# Designing a minibinder for a Ligilactobacillus capsid protein

The target is a putative minor capsid protein from Ligilactobacillus, possibly one domain of it.

Target sequence: MIFPYRIPKAFCNQSVSIVLDGTKANLYGQKEKQPPINVDNVVFQLETIYSGDNNNRVKVADGTLFIFNQVSTPFPDIPVDSTGYIECEGEKYSISHISINKEPTSNNIWSYEVQVNAYQG

Starting binder: SDEKMRELEELLRAFREIGGDNEEVRFLYMVLRIMIRIMRRQRRRRERGDDDDDDDDDDRLFFFVRKMARRAEAVLNRVLEERARARRRRRRSS

Structure prediction before any mutation:
């Protein structure tokens, strides 16, 4: 089935660098960063995201990165339990949560939603 | 314009109300939600930078989102028609 619901590339005019933490320690016992993944044609929105009800709202994110299959280039493989940071326009943001949106009739990933916070090192 | 945005938001609301059990309708709801968020962000950026009266680029972006919304609306109408036919079959006992 041809999947007709792609985000127009004209909306996806940003680029990011994604730096994920490795899962194994090196020979010196340090958890190494993986090589940066440079992804073009993404959407990064700085926007405070809250959770909870109107009386007890808790800030959960400072922004969201959207990466779209068949639009963003390259389309990376990001495990949902990944940690690390992204860099956009010279600013770093720590990854706090990763969600996957899948196509309804296949096992293909349609997009990632990566929630981020201000980078704290 | 604000009226164009209102039409999209009404369609989005209809998808949310209908789509609890239908995976395709839920997916289309999510796609429309993301597109509308992106379009709102683009409009806010233009208002800060370009005095908010740039009509050609906004119309192009709205046209793309509206085209996607029309495709999604066709799916929604098919699902509603299928449900109505199923409901009539259950009520055909006289």
């Amino acid at each position: 089935m041809i999947f007709p619901y792609r985000i127009p590339k004209a909306f996806c005019n940003q680029s990011v660098s994604i730096v994920l933490d490795g899962t194994k320690a090196n020979l010196y016992g340090q958890k190494e960063k993986q090589p940066p993944i440079n992804v073009d044609n993404v959407v990064f929105q700085l926007e405070t995201i809250y959770s909870g009800d109107n009386n007890n709202r808790v800030k959960v994110a400072d922004g969201t990165l959207f990466i779209f299959n068949q639009v963003s280039t390259p389309f990376p493989d990001i495990p949902v339990d990944s940690t690390g940071y992204i860099e956009c326009e010279g600013e770093k943001y720590s990854i706090s949560h990763i969600s996957i949106n899948k196509e309804p009739t296949s096992n293909n990933i349609w997009s990632y939603e990566v929630q981020v916070n201000a980078y704290q090192g | 314009s604000d009226e164009k945005m209102r039409e999209l938001e009404e369609l989005l609301r209809a998808f949310r109300e209908i789509g609890g059990d239908n995976e395709e309708v839920r997916f289309l709801y999510m796609v429309l939600r993301i597109m509308i968020r992106i379009m709102r962000r683009q409009r806010r950026r233009r208002e800060r930078g370009d005095d908010d009266d740039d009509d050609d680029d906004d119309d192009r972006l709205f046209f793309f989102v509206r085209k996607m919304a029309r495709r999604a609306e066709a799916v929604l109408n098919r699902v509603l028609e299928e449900r109505a036919r199923a409901r009539r079959r259950r009520r055909r006992s006289s």

Every structure and binding outcome here is a computed prediction, with no measurement behind it.

## 1. F64Y

Problem: F64, in binder helix 3, rests on target P8. How does F64Y alter the predicted interaction?

Solution: It is enhanced, and this mutant becomes the running best. Y64 keeps P8, touches target R6 and hydrogen-bonds to its backbone. The added hydroxyl probably anchors the ring to this loop.

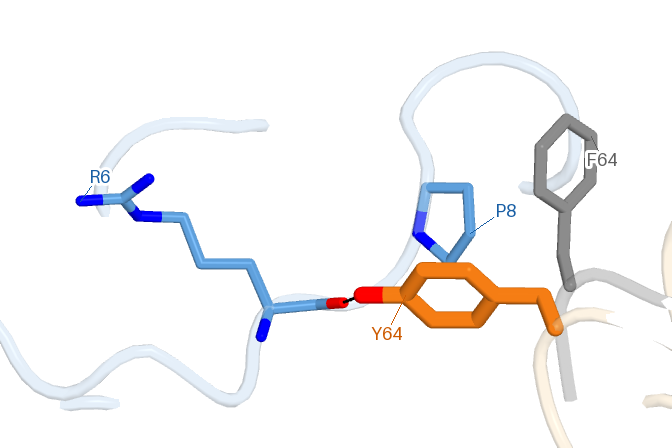
F64Y beside target R6 and P8, with the old side chain gray, the new one orange and target residues blue. Each close-up shows one of several predicted models, with close polar atoms joined by dashes; the text goes by what most predictions agree on, which may be fewer bonds.

## 2. F27E

Problem: F27, in binder helix 2, lies against target F3, Y5, K102, E103, P104 and W110. Is F27E predicted to be harmful or helpful?

Solution: Harmful, so F27 stays. The mutant has no reliable placement on the target. A charged carboxylate probably suits this largely aromatic patch poorly.

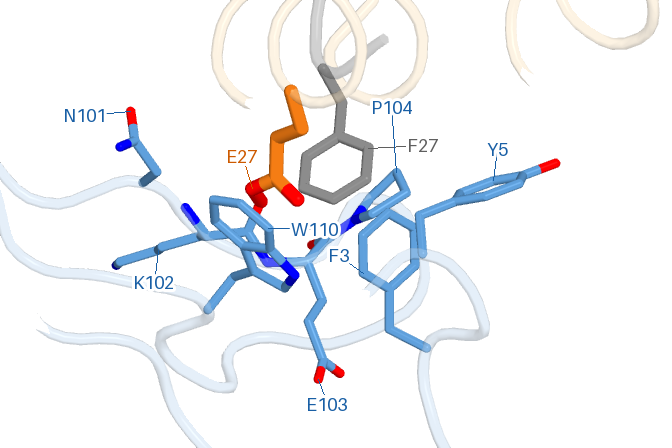
F27E with target F3, Y5, N101, K102, E103, P104 and W110.

## 3. V31M

Problem: Binder V31, in helix 2, touches target W110. Would V31M strengthen the modelled grip?

Solution: Yes, and the substitution is carried forward. M31 contacts both target Y5 and W110. Methionine's extra length seems to bridge rings that valine cannot span.

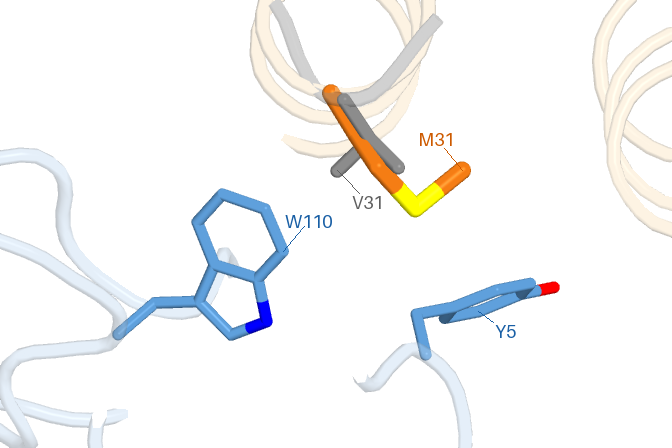
V31M with target Y5 and W110.

## 4. I34V

Problem: Binder I34, in helix 2, sits against target F66 and F68. Would I34V help or hurt the computed interaction?

Solution: It hurts, and I34 remains. Valine reaches the same rings, so the contacts alone do not explain the decline. With one carbon fewer, it may fill the space less snugly.

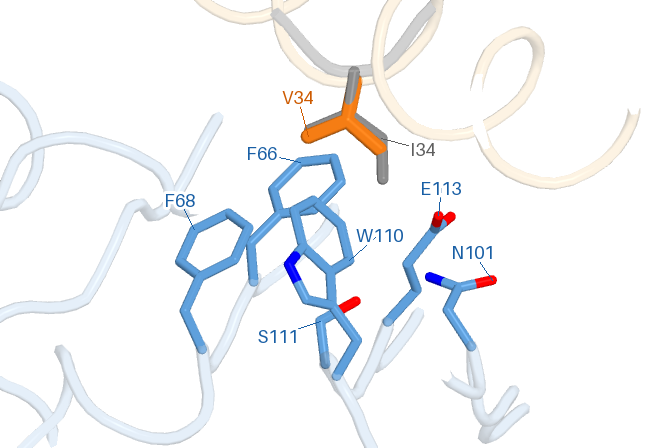
I34V with target F66, F68, N101, W110, S111 and E113.

## 5. F27M

Problem: Binder F27 now touches target F3, Y5, P104 and W110. What does F27M do to the predicted interaction?

Solution: It greatly enhances it, giving a new running best. The binder shifts, and M27 meets target F3, E103, P104 and W110. Binder E24 gains target F3 and Y5, although binder R33 loses its salt bridge to target E113. Unlike glutamate, methionine keeps the site nonpolar, and its flexibility may let the helix settle better than a rigid ring allows.

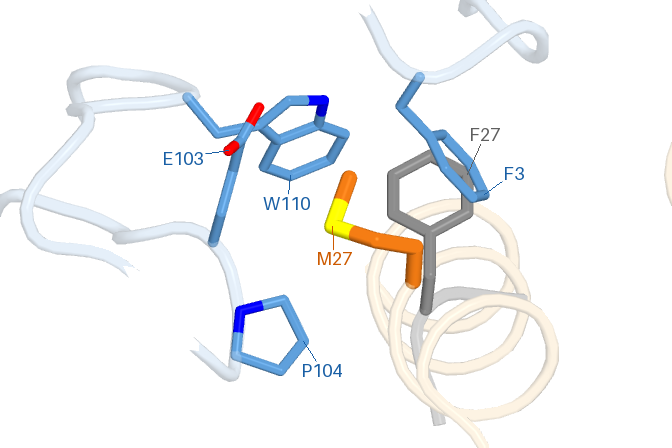
F27M with target F3, E103, P104 and W110, the old binder laid onto the new pose.

## 6. E24I+R37S+L61I+R71Y

Problem: Binder E24 touches target F3 and hydrogen-bonds to target Y5, which binder R71 also contacts. Binder R37 forms a salt bridge with target E113, and binder L61 meets target F11. Is E24I+R37S+L61I+R71Y expected to harm or help the complex?

Solution: It is very harmful, and all four substitutions are dropped. No dependable pose emerges. Removing the hydrogen bond and salt bridge could matter, but no single substitution can be blamed.

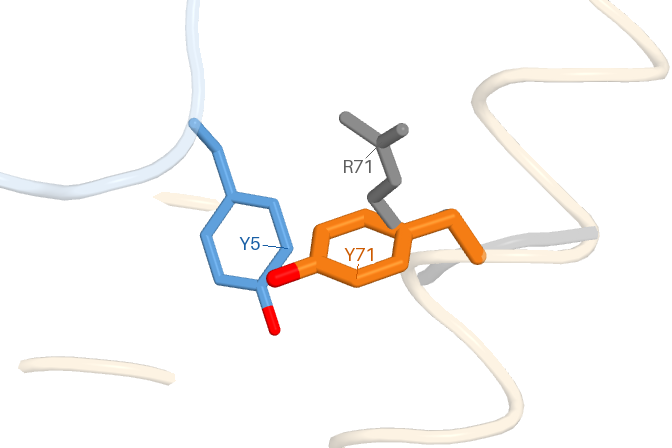
R71Y with target Y5, the mutant laid onto the earlier design's pose.

## 7. L28F+I34T+I38M+M68L

Problem: Binder L28 touches target Y5, and binder I34 touches target F66, F68 and W110. Binder I38 meets target F11, V43, Q45 and F66, with its backbone hydrogen-bonded to Q45. Binder M68 only grazes target R6, I7 and P8. Would L28F+I34T+I38M+M68L tighten the predicted grip?

Solution: No, it weakens it sharply, and the running best stands. F28 adds target F3, T34 keeps its partners, M38 trades target F11 and F66-side packing with Q45 for a position against V43, F66 and F68, and L68 makes no lasting contact. A polar threonine among aromatic rings and the loss of F11 are plausible causes, neither isolated here.

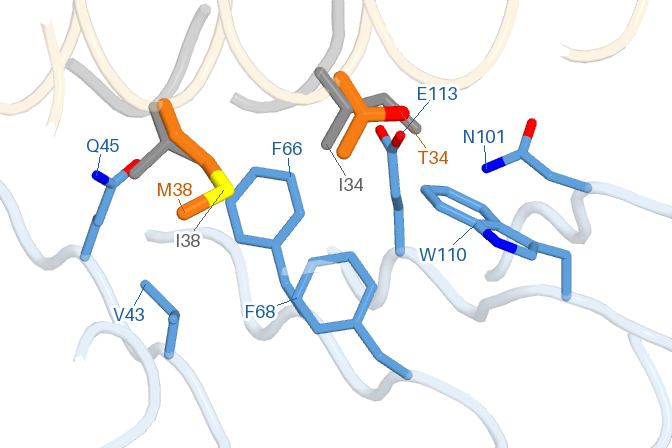
I38M and I34T with target V43, Q45, F66, F68, N101, W110 and E113.

## 8. R48G

Problem: R48, in binder helix 2, has no persistent contact with the target. Would R48G help or hurt modelled binding?

Solution: It hurts badly and is discarded. G48 makes no contact either, while binder R60 loses its hydrogen bond to the backbone of target A10. Local contacts offer no explanation, but glycine may loosen the helix that positions the binding residues.

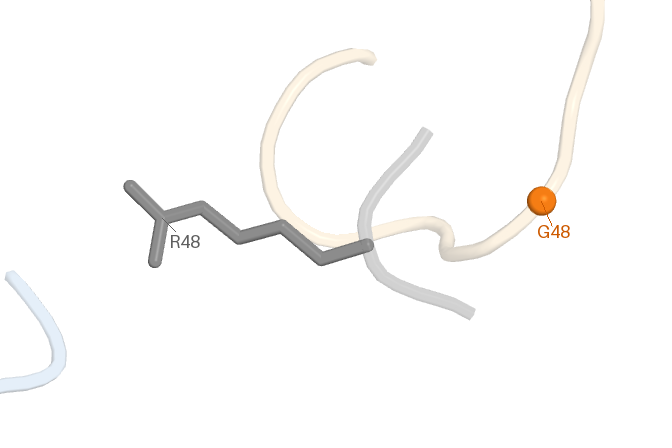
R48G, the old binder laid onto the new pose, with no target residue close enough to draw.

## 9. I38L+R60M+L61F+Y64F

Problem: Binder I38, L61 and Y64 all touch target F11, with Y64 also on target P8 and A10. Binder R60 hydrogen-bonds to the backbone of A10 and F11. How does I38L+R60M+L61F+Y64F change the predicted interaction?

Solution: It is greatly diminished, so nothing is kept. The binder cannot be placed with confidence. Methionine cannot replace arginine's hydrogen bonds, and reshaping so many neighbors of F11 may spoil the fit, though these effects cannot be separated.

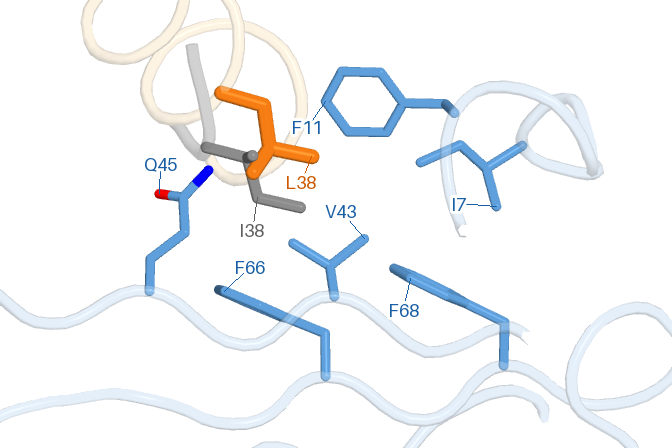
I38L with target I7, F11, V43, Q45, F66 and F68.

## 10. M30R

Problem: Binder M30, in helix 2, lies against target P104 and W110. Is M30R harmful or helpful to the computed complex?

Solution: Very harmful, and M30 stays. R30 keeps W110, hydrogen-bonds to target N101 and forms a salt bridge with target E113. Yet both it and binder R26 lose P104. The new polar bonds apparently fail to repay the loss of methionine's fit.

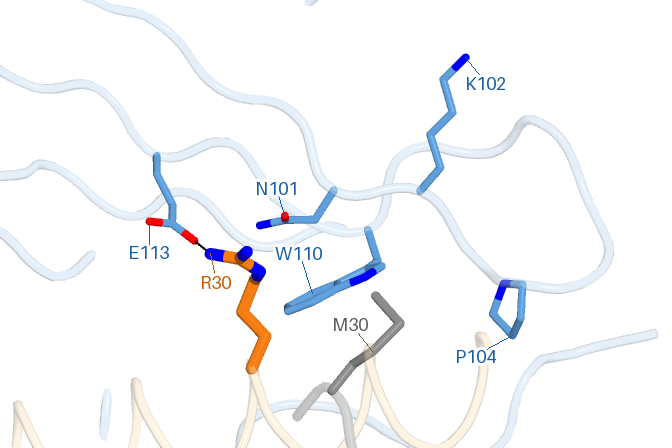
M30R with target N101, K102, P104, W110 and E113.

## 11. I38G

Problem: Binder I38, in helix 2, nestles among target F11, V43, Q45 and F66. Would I38G strengthen the predicted hold?

Solution: No, it weakens it severely, and I38 is retained. No trustworthy pose is found. Glycine probably leaves a hydrophobic hollow unfilled and may also destabilize the helix.

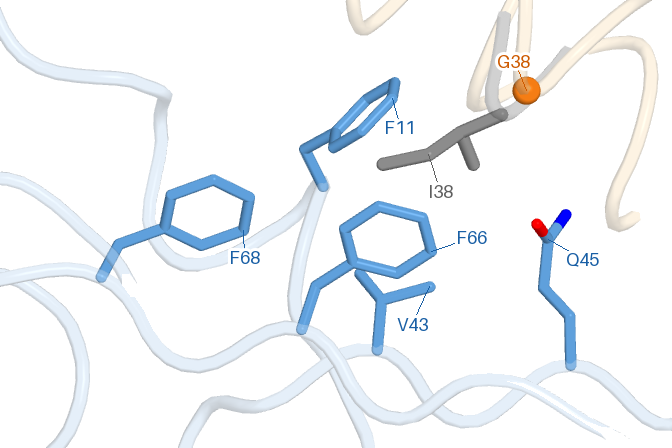
I38G with target F11, V43, Q45, F66 and F68, the mutant laid onto the earlier design's pose.

## 12. M30I+I38M+R41N+D50G

Problem: Binder M30 covers target P104 and W110, and binder I38 lies by target F11, V43, Q45 and F66. Binder R41 touches target Q45, forms a salt bridge with target E47 and hydrogen-bonds to target T64. D50, in a binder loop, has no stable contact. Would M30I+I38M+R41N+D50G help or hurt predicted binding?

Solution: It hurts greatly, leaving the running best unchanged. The pose moves, with I30 against target F66, N101 and W110. M38 keeps only F11, and neither N41 nor G50 holds the target. This end of helix 2 seems to lose its footing, though the cause is not isolated.

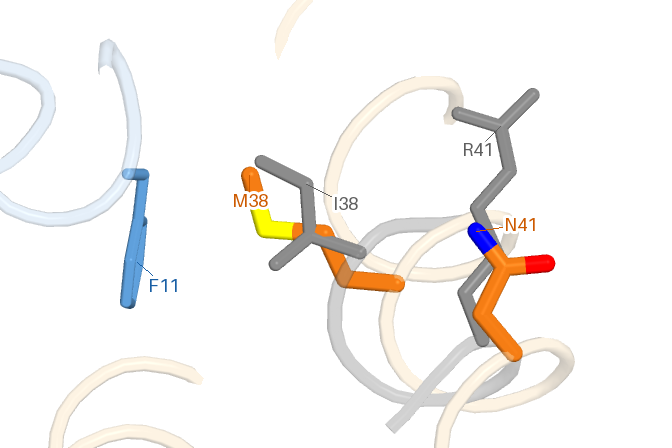
I38M and R41N with target F11, the old binder laid onto the new pose.

## 13. L28Y+R41N+M68V+R71D

Problem: Binder L28 and R71 touch target Y5, binder R41 engages target Q45, E47 and T64, and binder M68 brushes target R6, I7 and P8. How does L28Y+R41N+M68V+R71D affect the modelled interaction?

Solution: It is enhanced, and all four substitutions enter the running best. Y28 stays on Y5, V68 settles against P8, and D71 has no regular partner. N41 hydrogen-bonds to Q45 and the backbone of target L46. It made no such bonds in mutant 12, so its fit probably depends on neighbors such as binder I38. The gain belongs to the whole set.

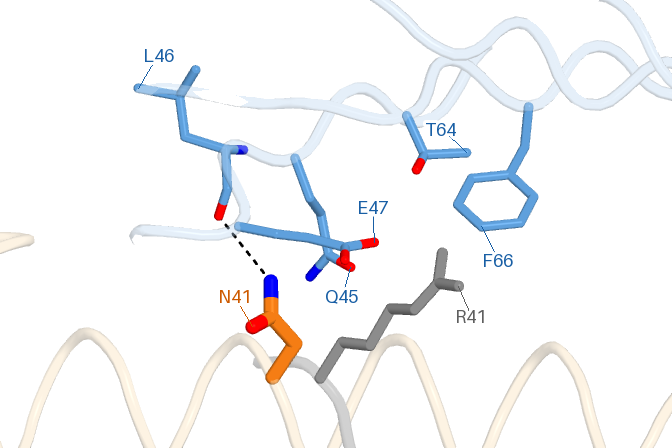
R41N with target Q45, L46, E47, T64 and F66.

## 14. R45A

Problem: Binder R45, in helix 2, leans on target L46. Is R45A predicted to harm or help the complex?

Solution: It does serious harm and is rejected. A45 loses L46, the pose shifts, and binder E23, E24 and M27 all leave target Y5. Arginine's long side chain may brace one end of the interface and so steady the other.

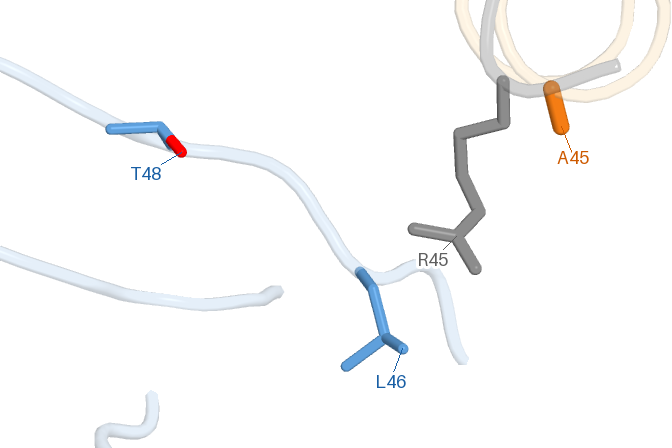
R45A with target L46 and T48.

## 15. I34R

Problem: Binder I34 sits among target F66, F68 and W110. Would I34R improve the computed grip?

Solution: No, it weakens it greatly, so I34 remains. The mutant's placement is uncertain. Arginine probably forces a bulky charge into an aromatic site. Together with the valine result, this suggests that both size and nonpolar character matter.

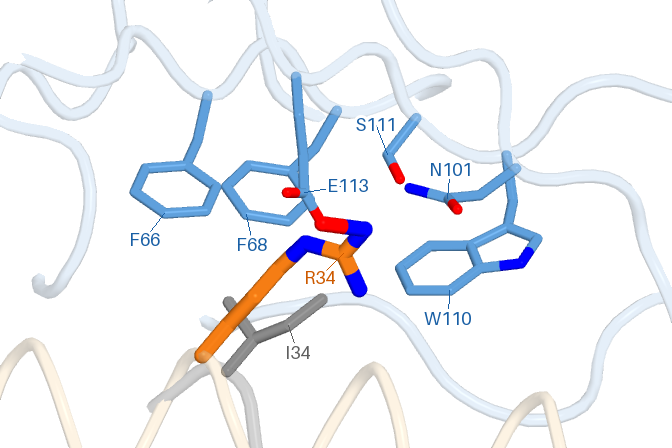
I34R with target F66, F68, N101, W110, S111 and E113.

## 16. M30I

Problem: Binder M30 now contacts target N101 and W110. Would M30I help or hurt the predicted interaction?

Solution: It hurts considerably and is not kept. I30 has the same partners, but the binder shifts, its E23 and E24 losing target Y5 and its R26 losing target P104. Since arginine also fares badly here, the site seems to need a side chain that is both nonpolar and unbranched.

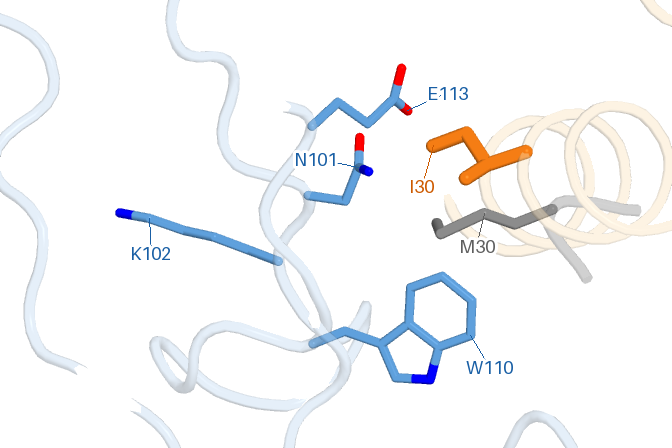
M30I with target N101, K102, W110 and E113.

## What this target wants

The best design is mutant 13, carrying F27M+L28Y+V31M+R41N+Y64 from F64Y, along with M68V+R71D. Its modelled interface is confident, and it is predicted to bind far better than the starting binder.

Final binder: SDEKMRELEELLRAFREIGGDNEEVRMYYMMLRIMIRIMRNQRRRRERGDDDDDDDDDDRLFFYVRKVARDAEAVLNRVLEERARARRRRRRSS

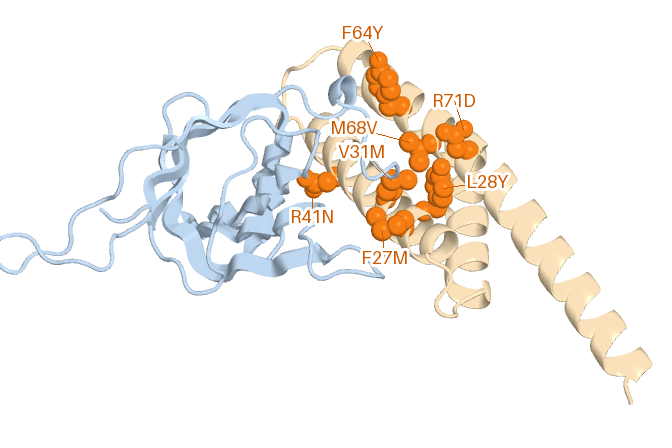
The final complex, with the target pale blue, the binder pale orange and side chains that differ from the start as orange spheres.

The predictions favor a nonpolar stripe along binder helix 2. Flexible methionines at 27, 30 and 31 gather around target W110, with M27 and M31 also reaching target Y5. Isoleucines at 34 and 38 fit the patch formed by target F11, V43, F66 and F68. From helix 3, binder L61, Y64 and V68 cover target P8 and F11.

Polar side chains suit the margins. Binder R37 pairs with target E47 and E113, binder N41 bonds to target Q45 and L46, and binder R60 holds the backbone of target A10 and F11. Binder R45 appears to need its reach to L46.

The predictions argue against charge at binder positions 27, 30 or 34, isoleucine at 30, and smaller side chains at 34, 38 or 45. They also disfavor glycine at 38 and 48 in helix 2, even though position 48 has no lasting contact with the target.